Tuning a minibinder against a bacterial Rhs protein

The target is the bacterial type IV secretion protein Rhs, possibly just one domain of it: MSPVERETIARREPIRKAEPTAELVRDFWRQMTRAYGSRVIDKRSAWEMRLVGMFLNRIKVLDETEFLRRYTTTIGKRIYTPFDVGVPHEHYSLWNQITVCVHEHQHVEQLLRDSWIKFAGRYLVSSAARAAYEAEAFRCNMELHFWRFGEIPDLKKLARRLEHYGCDQADIDMAERMLELSAATVRRGGIVNRASQKAISWLERHAPELKHEESE

The starting design is a 90-residue minibinder: DDDDDDDSEERRSKFRVSVEKFARLALRFIDLLSSSSSSEETKERLREISRELFRAARPSLALISDDDEFEVFLFLALLSFREIRKISKR

In silico complex, binder last:
């Protein structure tokens, strides 16, 4: 192998993407919560989350331990997380902690837009409304994924997460279509969700190294 | 001296206890209704349970001092009545 070929091969080796630090994740959550007037609460020790988990378990919708350990829940402007912000977690890598922060703050946007009572009422009562609200919030996940990795995530997999939200299959199929339509805008570099706009603006200023490198 | 903090913590503790009592009562009624046969007794029982749940909600409502507490209680109340309504339609 010639020296030129070896140098060419070495330049082709993939460069590891920068990873978010614990400090960046904590700073990110702080700026988002300040922007929205929201609060982060440890879900595992929140008495109200134990009551909700007890309800879901009793009515056989979801296991109480699974609810407390895996799911992030937003009530009003209170965001209940099963993880410590900035600490890797079985279900929430440091990047995923950034993504879920944006997702949950889109629910705050929905609350501000539709009022608390209408948002909560529709979300709790209607499978169709719940699927639509979650598809909108999952657009945040898509927008951040595209910013970070330059690709659209698996939209079928994303929409199927709604099975754990008690949504009917028809409403999950509708949510997948909503995400497919959103993907066209995201591929063109569009950022529709306000929570994502705030998040990406901040990340471009404070952690531009996390953004995917464009190639022509 | 943390007198204001102690009074606030006592009120928050009383609110928590009152919400817990409401939630446990709602779960007990859901269990009762789920085990009942369809009949006029079930309809009268539903009316009685609804009245008891509204009465049990009053201590929590009286203790609410901010939007966070209001939202937590209302979320639990909506969830409770949603489940009772589902059973009443069977």
């Amino acid at each position: 192998m010639s020296p030129v070929e070896r140098e060419t091969i070495a330049r082709r080796e993939p460069i590891r993407k920068a990873e978010p630090t614990a400090e960046l994740v904590r700073d990110f959550w702080r700026q988002m919560t300040r922007a929205y007037g929201s609060r982060v609460i440890d879900k595992r020790s929140a008495w109200e989350m134990r009551l909700v988990g007890m309800f879901l378990n009793r009515i056989k919708v979801l296991d109480e331990t699974e609810f407390l350990r895996r799911y992030t829940t937003t009530i009003g402007k209170r965001i209940y997380t099963p993880f410590d912000v900035g600490v890797p977690h079985e279900h929430y890598s440091l990047w995923n902690q950034i993504t879920v922060c944006v997702h949950e703050h889109q629910h705050v946007e929905q609350l501000l837009r539709d009022s608390w009572i209408k948002f909560a009422g529709r979300y709790l009562v209607s499978s169709a409304a719940r699927a639509a609200y979650e598809a909108e919030a999952f657009r945040c996940n898509m927008e951040l994924h595209f910013w970070r990795f330059g690709e659209i995530p698996d939209l079928k997999k994303l929409a199927r997460r709604l099975e754990h939200y008690g949504c009917d299959q028809a409403d999950i199929d509708m949510a997948e279509r909503m995400l497919e339509l959103s993907a066209a805008t995201v591929r063109r570099g569009g950022i529709v969700n306000r929570a994502s706009q705030k998040a990406i603006s901040w990340l471009e200023r404070h952690a531009p190294e996390l953004k995917h490198e464009e190639s022509e | 001296d943390d007198d204001d903090d102690d009074d606030s913590e006592e009120r928050r503790s009383k609110f928590r206890v009152s919400v817990e009592k409401f939630a446990r009562l709602a779960l007990r009624f859901i269990d009762l209704l789920s085990s009942s046969s369809s009949s006029e007794e079930t309809k009268e029982r539903l009316r009685e349970i609804s009245r008891e749940l509204f009465r049990a909600a009053r201590p929590s409502l009286a203790l609410i001092s901010d939007d966070d507490e209001f939202e937590v209680f209302l979320f639990l109340a909506l969830l409770s009545f949603r489940e009772i309504r589902k059973i009443s339609k069977r």

Two binder helices make the interface. Helix 1 lies along target W47, L51, F55 and R58. Helix 3 covers a greasy patch including target V52, F55, W116 and L124, while its D68 forms salt bridges with target R39 and R78.

All structures and outcomes here are computed, and none has been confirmed by experiment. Substitutions are always in the binder, and each candidate builds on the baseline, the best design so far.

1. E20D shortens a side chain resting on target L51, and L74R replaces a leucine against target W116. Is predicted binding preserved? Result: No, it drops sharply, and the candidate has no reliable placement. A charge may suit the hydrophobic contact at 74 poorly, though either substitution could be responsible.

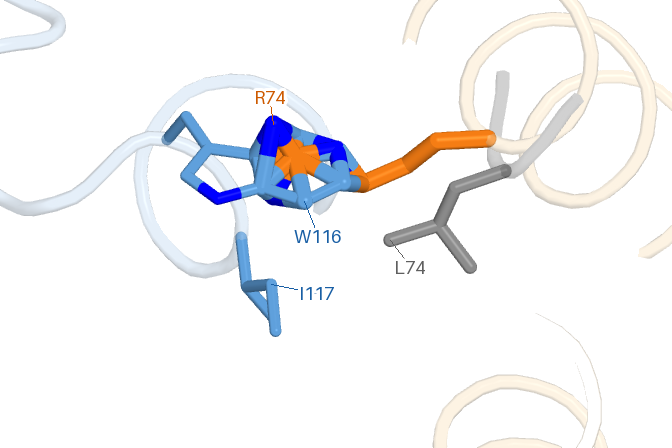
L74R near target W116 and I117, with the old side chain gray, the new one orange and target residues blue. In every panel, a dashed line is a polar contact in that particular model; the text counts only contacts that most of the models share.

2. R16Y and E71Q alter residues touching target W47 and W116, respectively. Is modelled binding tighter or looser? Result: Looser, with an uncertain binding position. Both substitutions remove a charge, but the contacts offer no clear explanation.

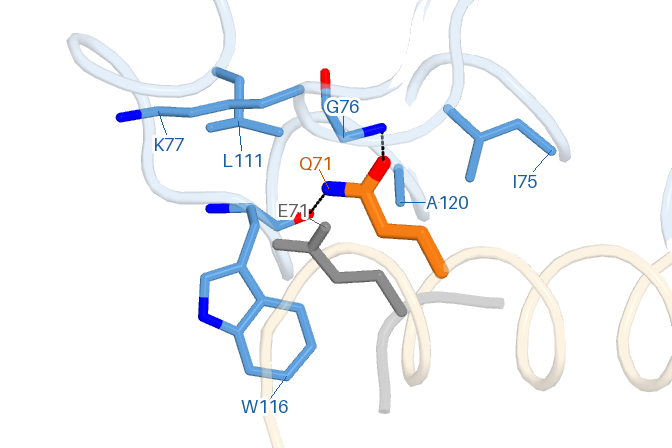
E71Q near target I75, K77 and W116.

3. L76F enlarges a leucine lying against target L51, V52 and F55. Would you agree that predicted binding improves? Result: Agreed, and this becomes the baseline. F76 keeps target L51 and V52, and binder L78 reaches target A120, although binder positions 26 and 76 lose target F55. The ring probably fills this hydrophobic space better.

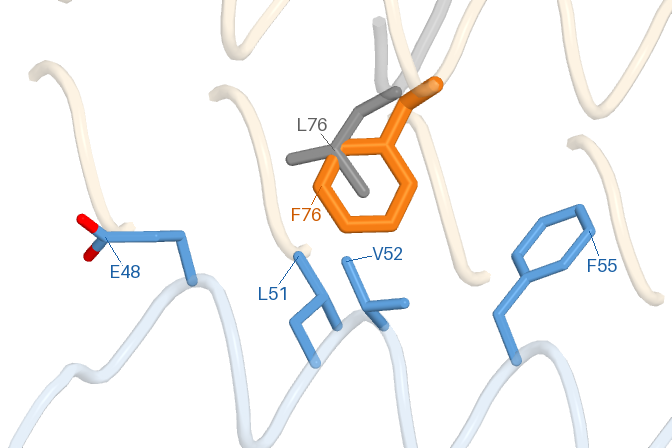
L76F among target E48, L51, V52 and F55.

4. F76W enlarges that ring over target L51 and V52. R82L replaces an arginine that touches target L124 and V125 and hydrogen-bonds to the L124 backbone, near the like-charged target R130. Does computed binding hold up? Result: No, it is far weaker, without a dependable pose. Tryptophan may be too bulky, and leucine cannot make that hydrogen bond.

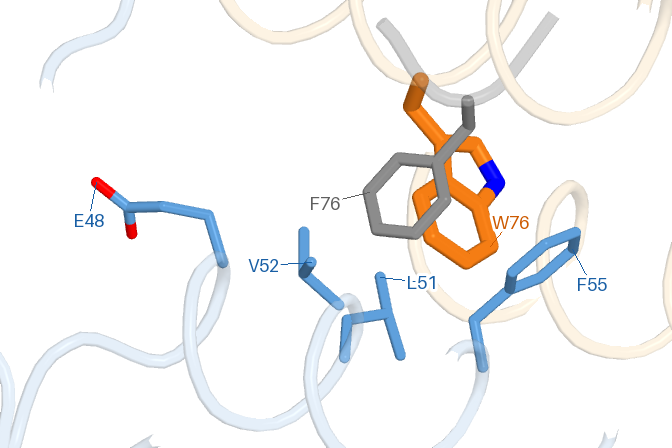
F76W beside target L51, V52 and F55.

5. F15M changes a contact with target W47, L27M one with target M54, F55 and R58, and E71L removes a glutamate hydrogen-bonded to target W116. Should we expect tighter or looser binding? Result: Much looser, with no convincing placement. Losing the ring or the hydrogen bond could matter, but the effects cannot be separated.

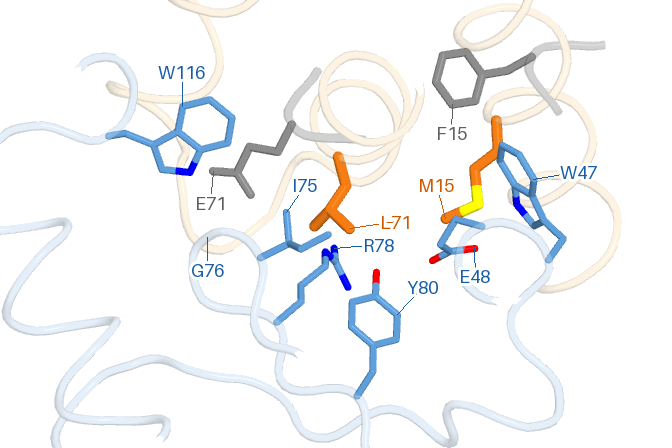
E71L and F15M, with target W47, R78 and W116.

6. A23V adds bulk against target L51, while D31Q gives up a salt bridge to target R58. Is it fair to claim better predicted binding? Result: Yes, far better, and both substitutions carry forward. V23 still meets target L51, while Q31 has no stable partner. Binder F76 gains target E48, and binder E83 gains target F55. Valine may fit more snugly, and the salt bridge appears dispensable here.

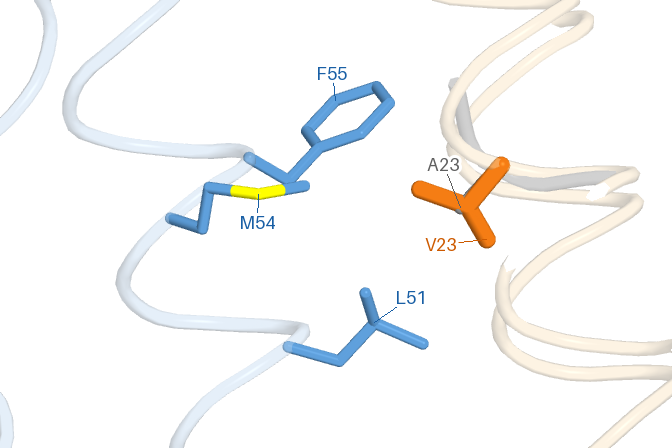
A23V beside target L51, M54 and F55.

7. L79E swaps a leucine against target F55 for an acid. Is modelled binding maintained? Result: No, it falls steeply. E79 still touches target F55, but binder F76 loses target E48 and binder R24 loses target M54. The likely cost is burying a charge against a hydrophobic surface.

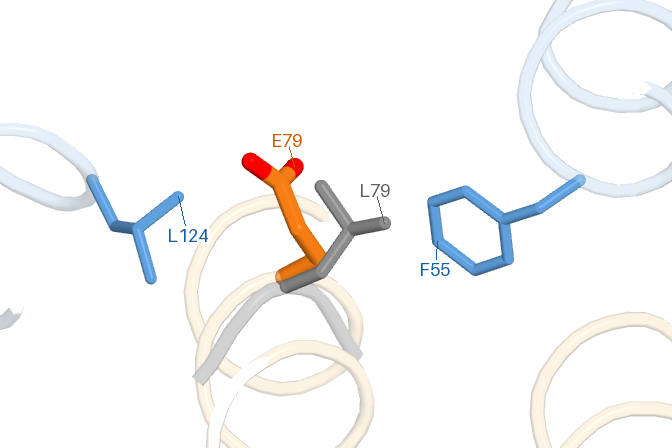
E79 replacing L79 near target F55 and L124.

8. F75T removes a ring contacting target V52, I75 and L124, and F76Q removes one contacting target E48, L51 and V52. Which way does predicted binding move? Result: It becomes much looser, and the placement is unreliable. Smaller, polar side chains probably leave the central greasy patch poorly covered.

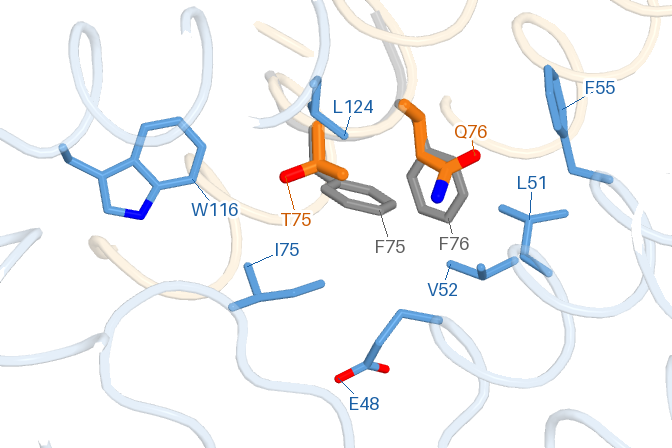
F75T and F76Q on the baseline's pose, near target V52, I75 and L124.

9. V72T adds a hydroxyl beside target W47, and E83Y replaces an acid lying on target F55 and I59. Would you back this candidate as the better binder? Result: Yes, it is predicted to bind better and becomes the baseline. T72 keeps target W47 and hydrogen-bonds to target R78. Y83 keeps both neighbours and reaches target V61. Either the added bond or the ring's better match to nonpolar surroundings could explain the gain.

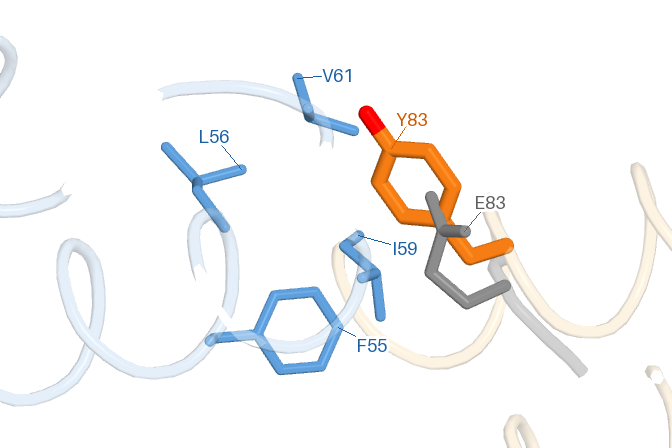
E83Y among target F55, L56, I59 and V61.

10. F76E puts an acid where the ring meets target E48, L51 and V52, and F81Y adds a hydroxyl near target V125. Does predicted binding survive? Result: No, it is greatly reduced, with no trustworthy pose. Glutamate plausibly sacrifices packing and repels target E48, though F81Y may contribute.

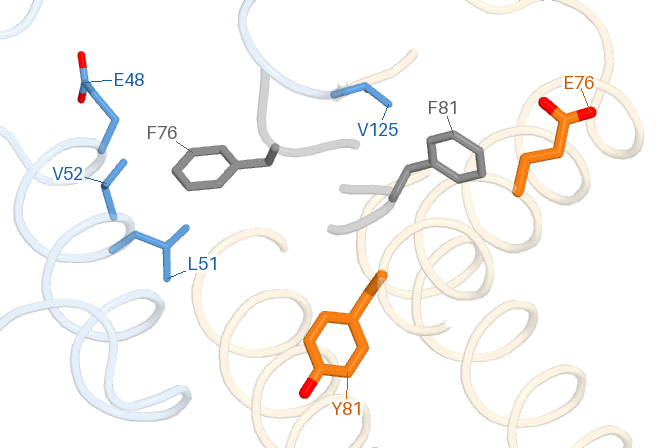
F76E and F81Y on the baseline's pose, near target E48, L51, V52 and V125.

11. L27A trims a side chain touching target M54, F55 and R58. L74I and R85K conservatively change contacts with target W116 and V125, respectively. Is computed binding tighter or looser? Result: Tighter, so all three are kept. A27 loses target M54, while I74 and K85 retain their partners. Binder Q31 now hydrogen-bonds to the backbone of target R58, binder F70 meets target W116, and binder Y83 reaches target L56. Alanine may let helix 1 settle closer, but its effect is not isolated.

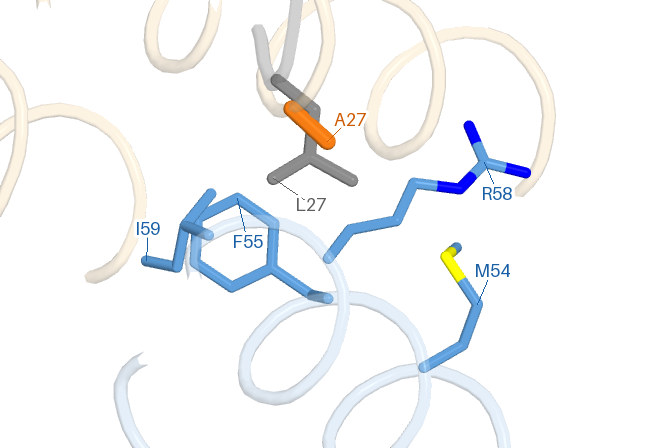
L27A beside target M54, F55, R58 and I59.

12. Q31Y replaces that backbone-bonded glutamine, S80M lengthens a residue grazing target F55, and F81V shrinks one against target V125. Do you agree that modelled binding improves? Result: Disagree; it is about equal, and the baseline stays. Y31 rests on target K60, M80 still only brushes target F55, and V81 keeps target V125. Binder K89 gains a salt bridge to target D168, so gains and losses may cancel.

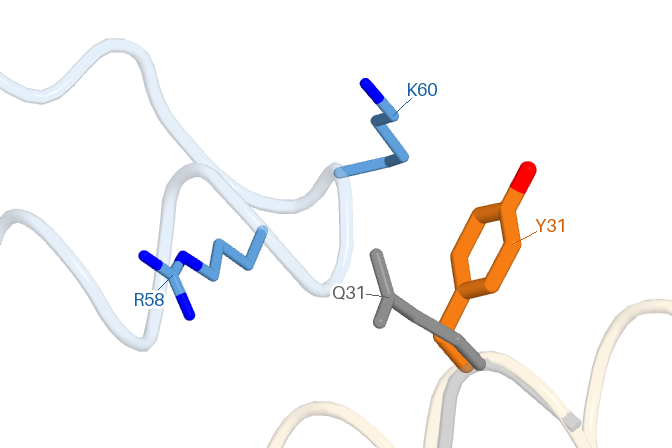
Q31Y near target R58 and K60.

13. S88R introduces a long, positive side chain where serine has no lasting target contact. Is predicted binding preserved? Result: No, it is far weaker, and the binding position becomes uncertain. The contacts do not explain why.

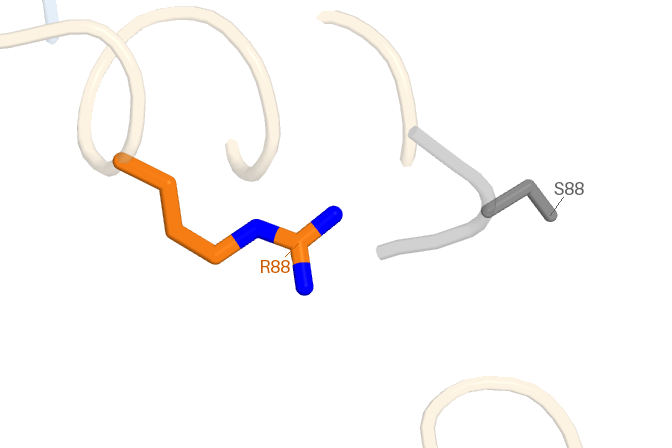
S88R on the baseline's pose, with no target residue close enough to draw.

14. F15E replaces the ring on target W47, and V23L enlarges a contact with target L51 and F55. R82D reverses the charge of a residue touching target L124 and hydrogen-bonded to the backbone of target Y165, near target R130. Is expected binding tighter or looser? Result: Far looser, with no reliable placement. Any relief from repulsion by target R130 may be outweighed by lost contacts or crowding at 23.

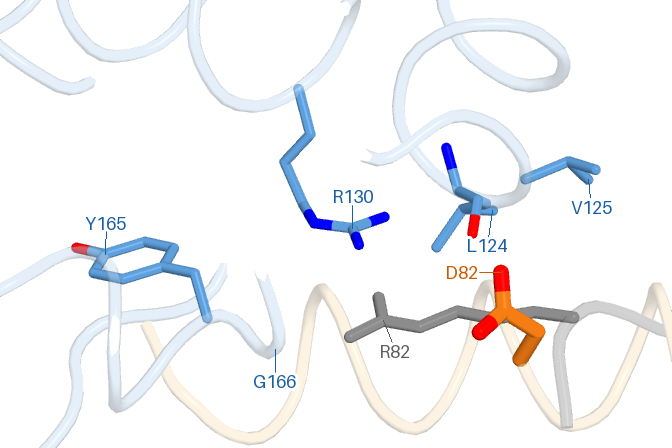
R82D on the baseline's pose, near target L124, R130 and Y165.

15. E20V replaces an acid against target W47 and L51, and E71Q neutralizes one against target W116. Can we call this a better predicted binder? Result: No, it is about equal and is not adopted. V20 keeps only target L51, and Q71 stays on target W116. Neither charge seems essential, which tentatively points to R16Y for the loss in candidate 2.

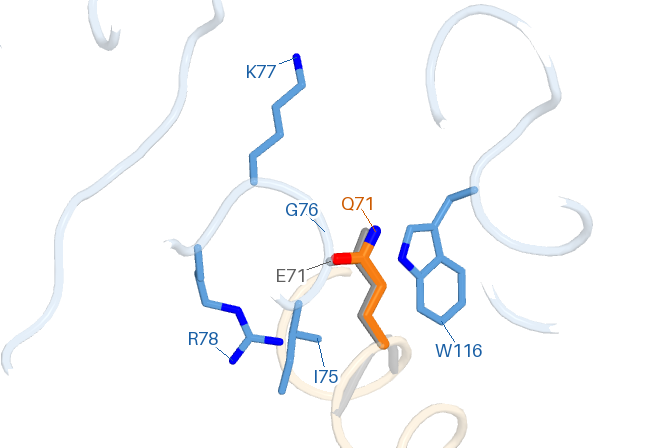
E71Q near target I75, R78 and W116.

The best design is candidate 11, carrying A23V, L27A, D31Q, V72T, L74I, L76F, E83Y and R85K. Its interface is confidently modelled, and its predicted binding is far better than the starting design's: DDDDDDDSEERRSKFRVSVEKFVRLAARFIQLLSSSSSSEETKERLREISRELFRAARPSLALISDDDEFETFIFFALLSFRYIKKISKR

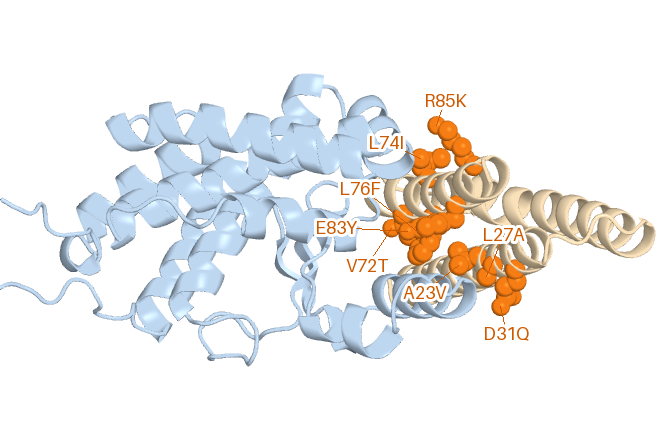
The final complex, with the target pale blue, the binder pale orange and the substituted side chains as orange spheres.

So what does this target want? The predictions favor a hydrophobic centre on helix 3: binder F75 and F76 over target V52 and its neighbours, L79 on target F55, I74 on target W116, and Y83 reaching toward target I59 and V61. On helix 1, they favor keeping binder F15 on target W47, with compact V23 and A27 facing target L51 and F55. Around this centre, the favored design has binder D68 and T72 bonding to target R78, and binder Q31 and R82 bonding to the target backbone.

The predictions argue most directly against glutamate at binder position 79 and arginine at 88. With less certainty, because other substitutions came along, they also disfavor polar residues at 75 and 76, tryptophan at 76, arginine at 74, and replacing binder F15 or R82.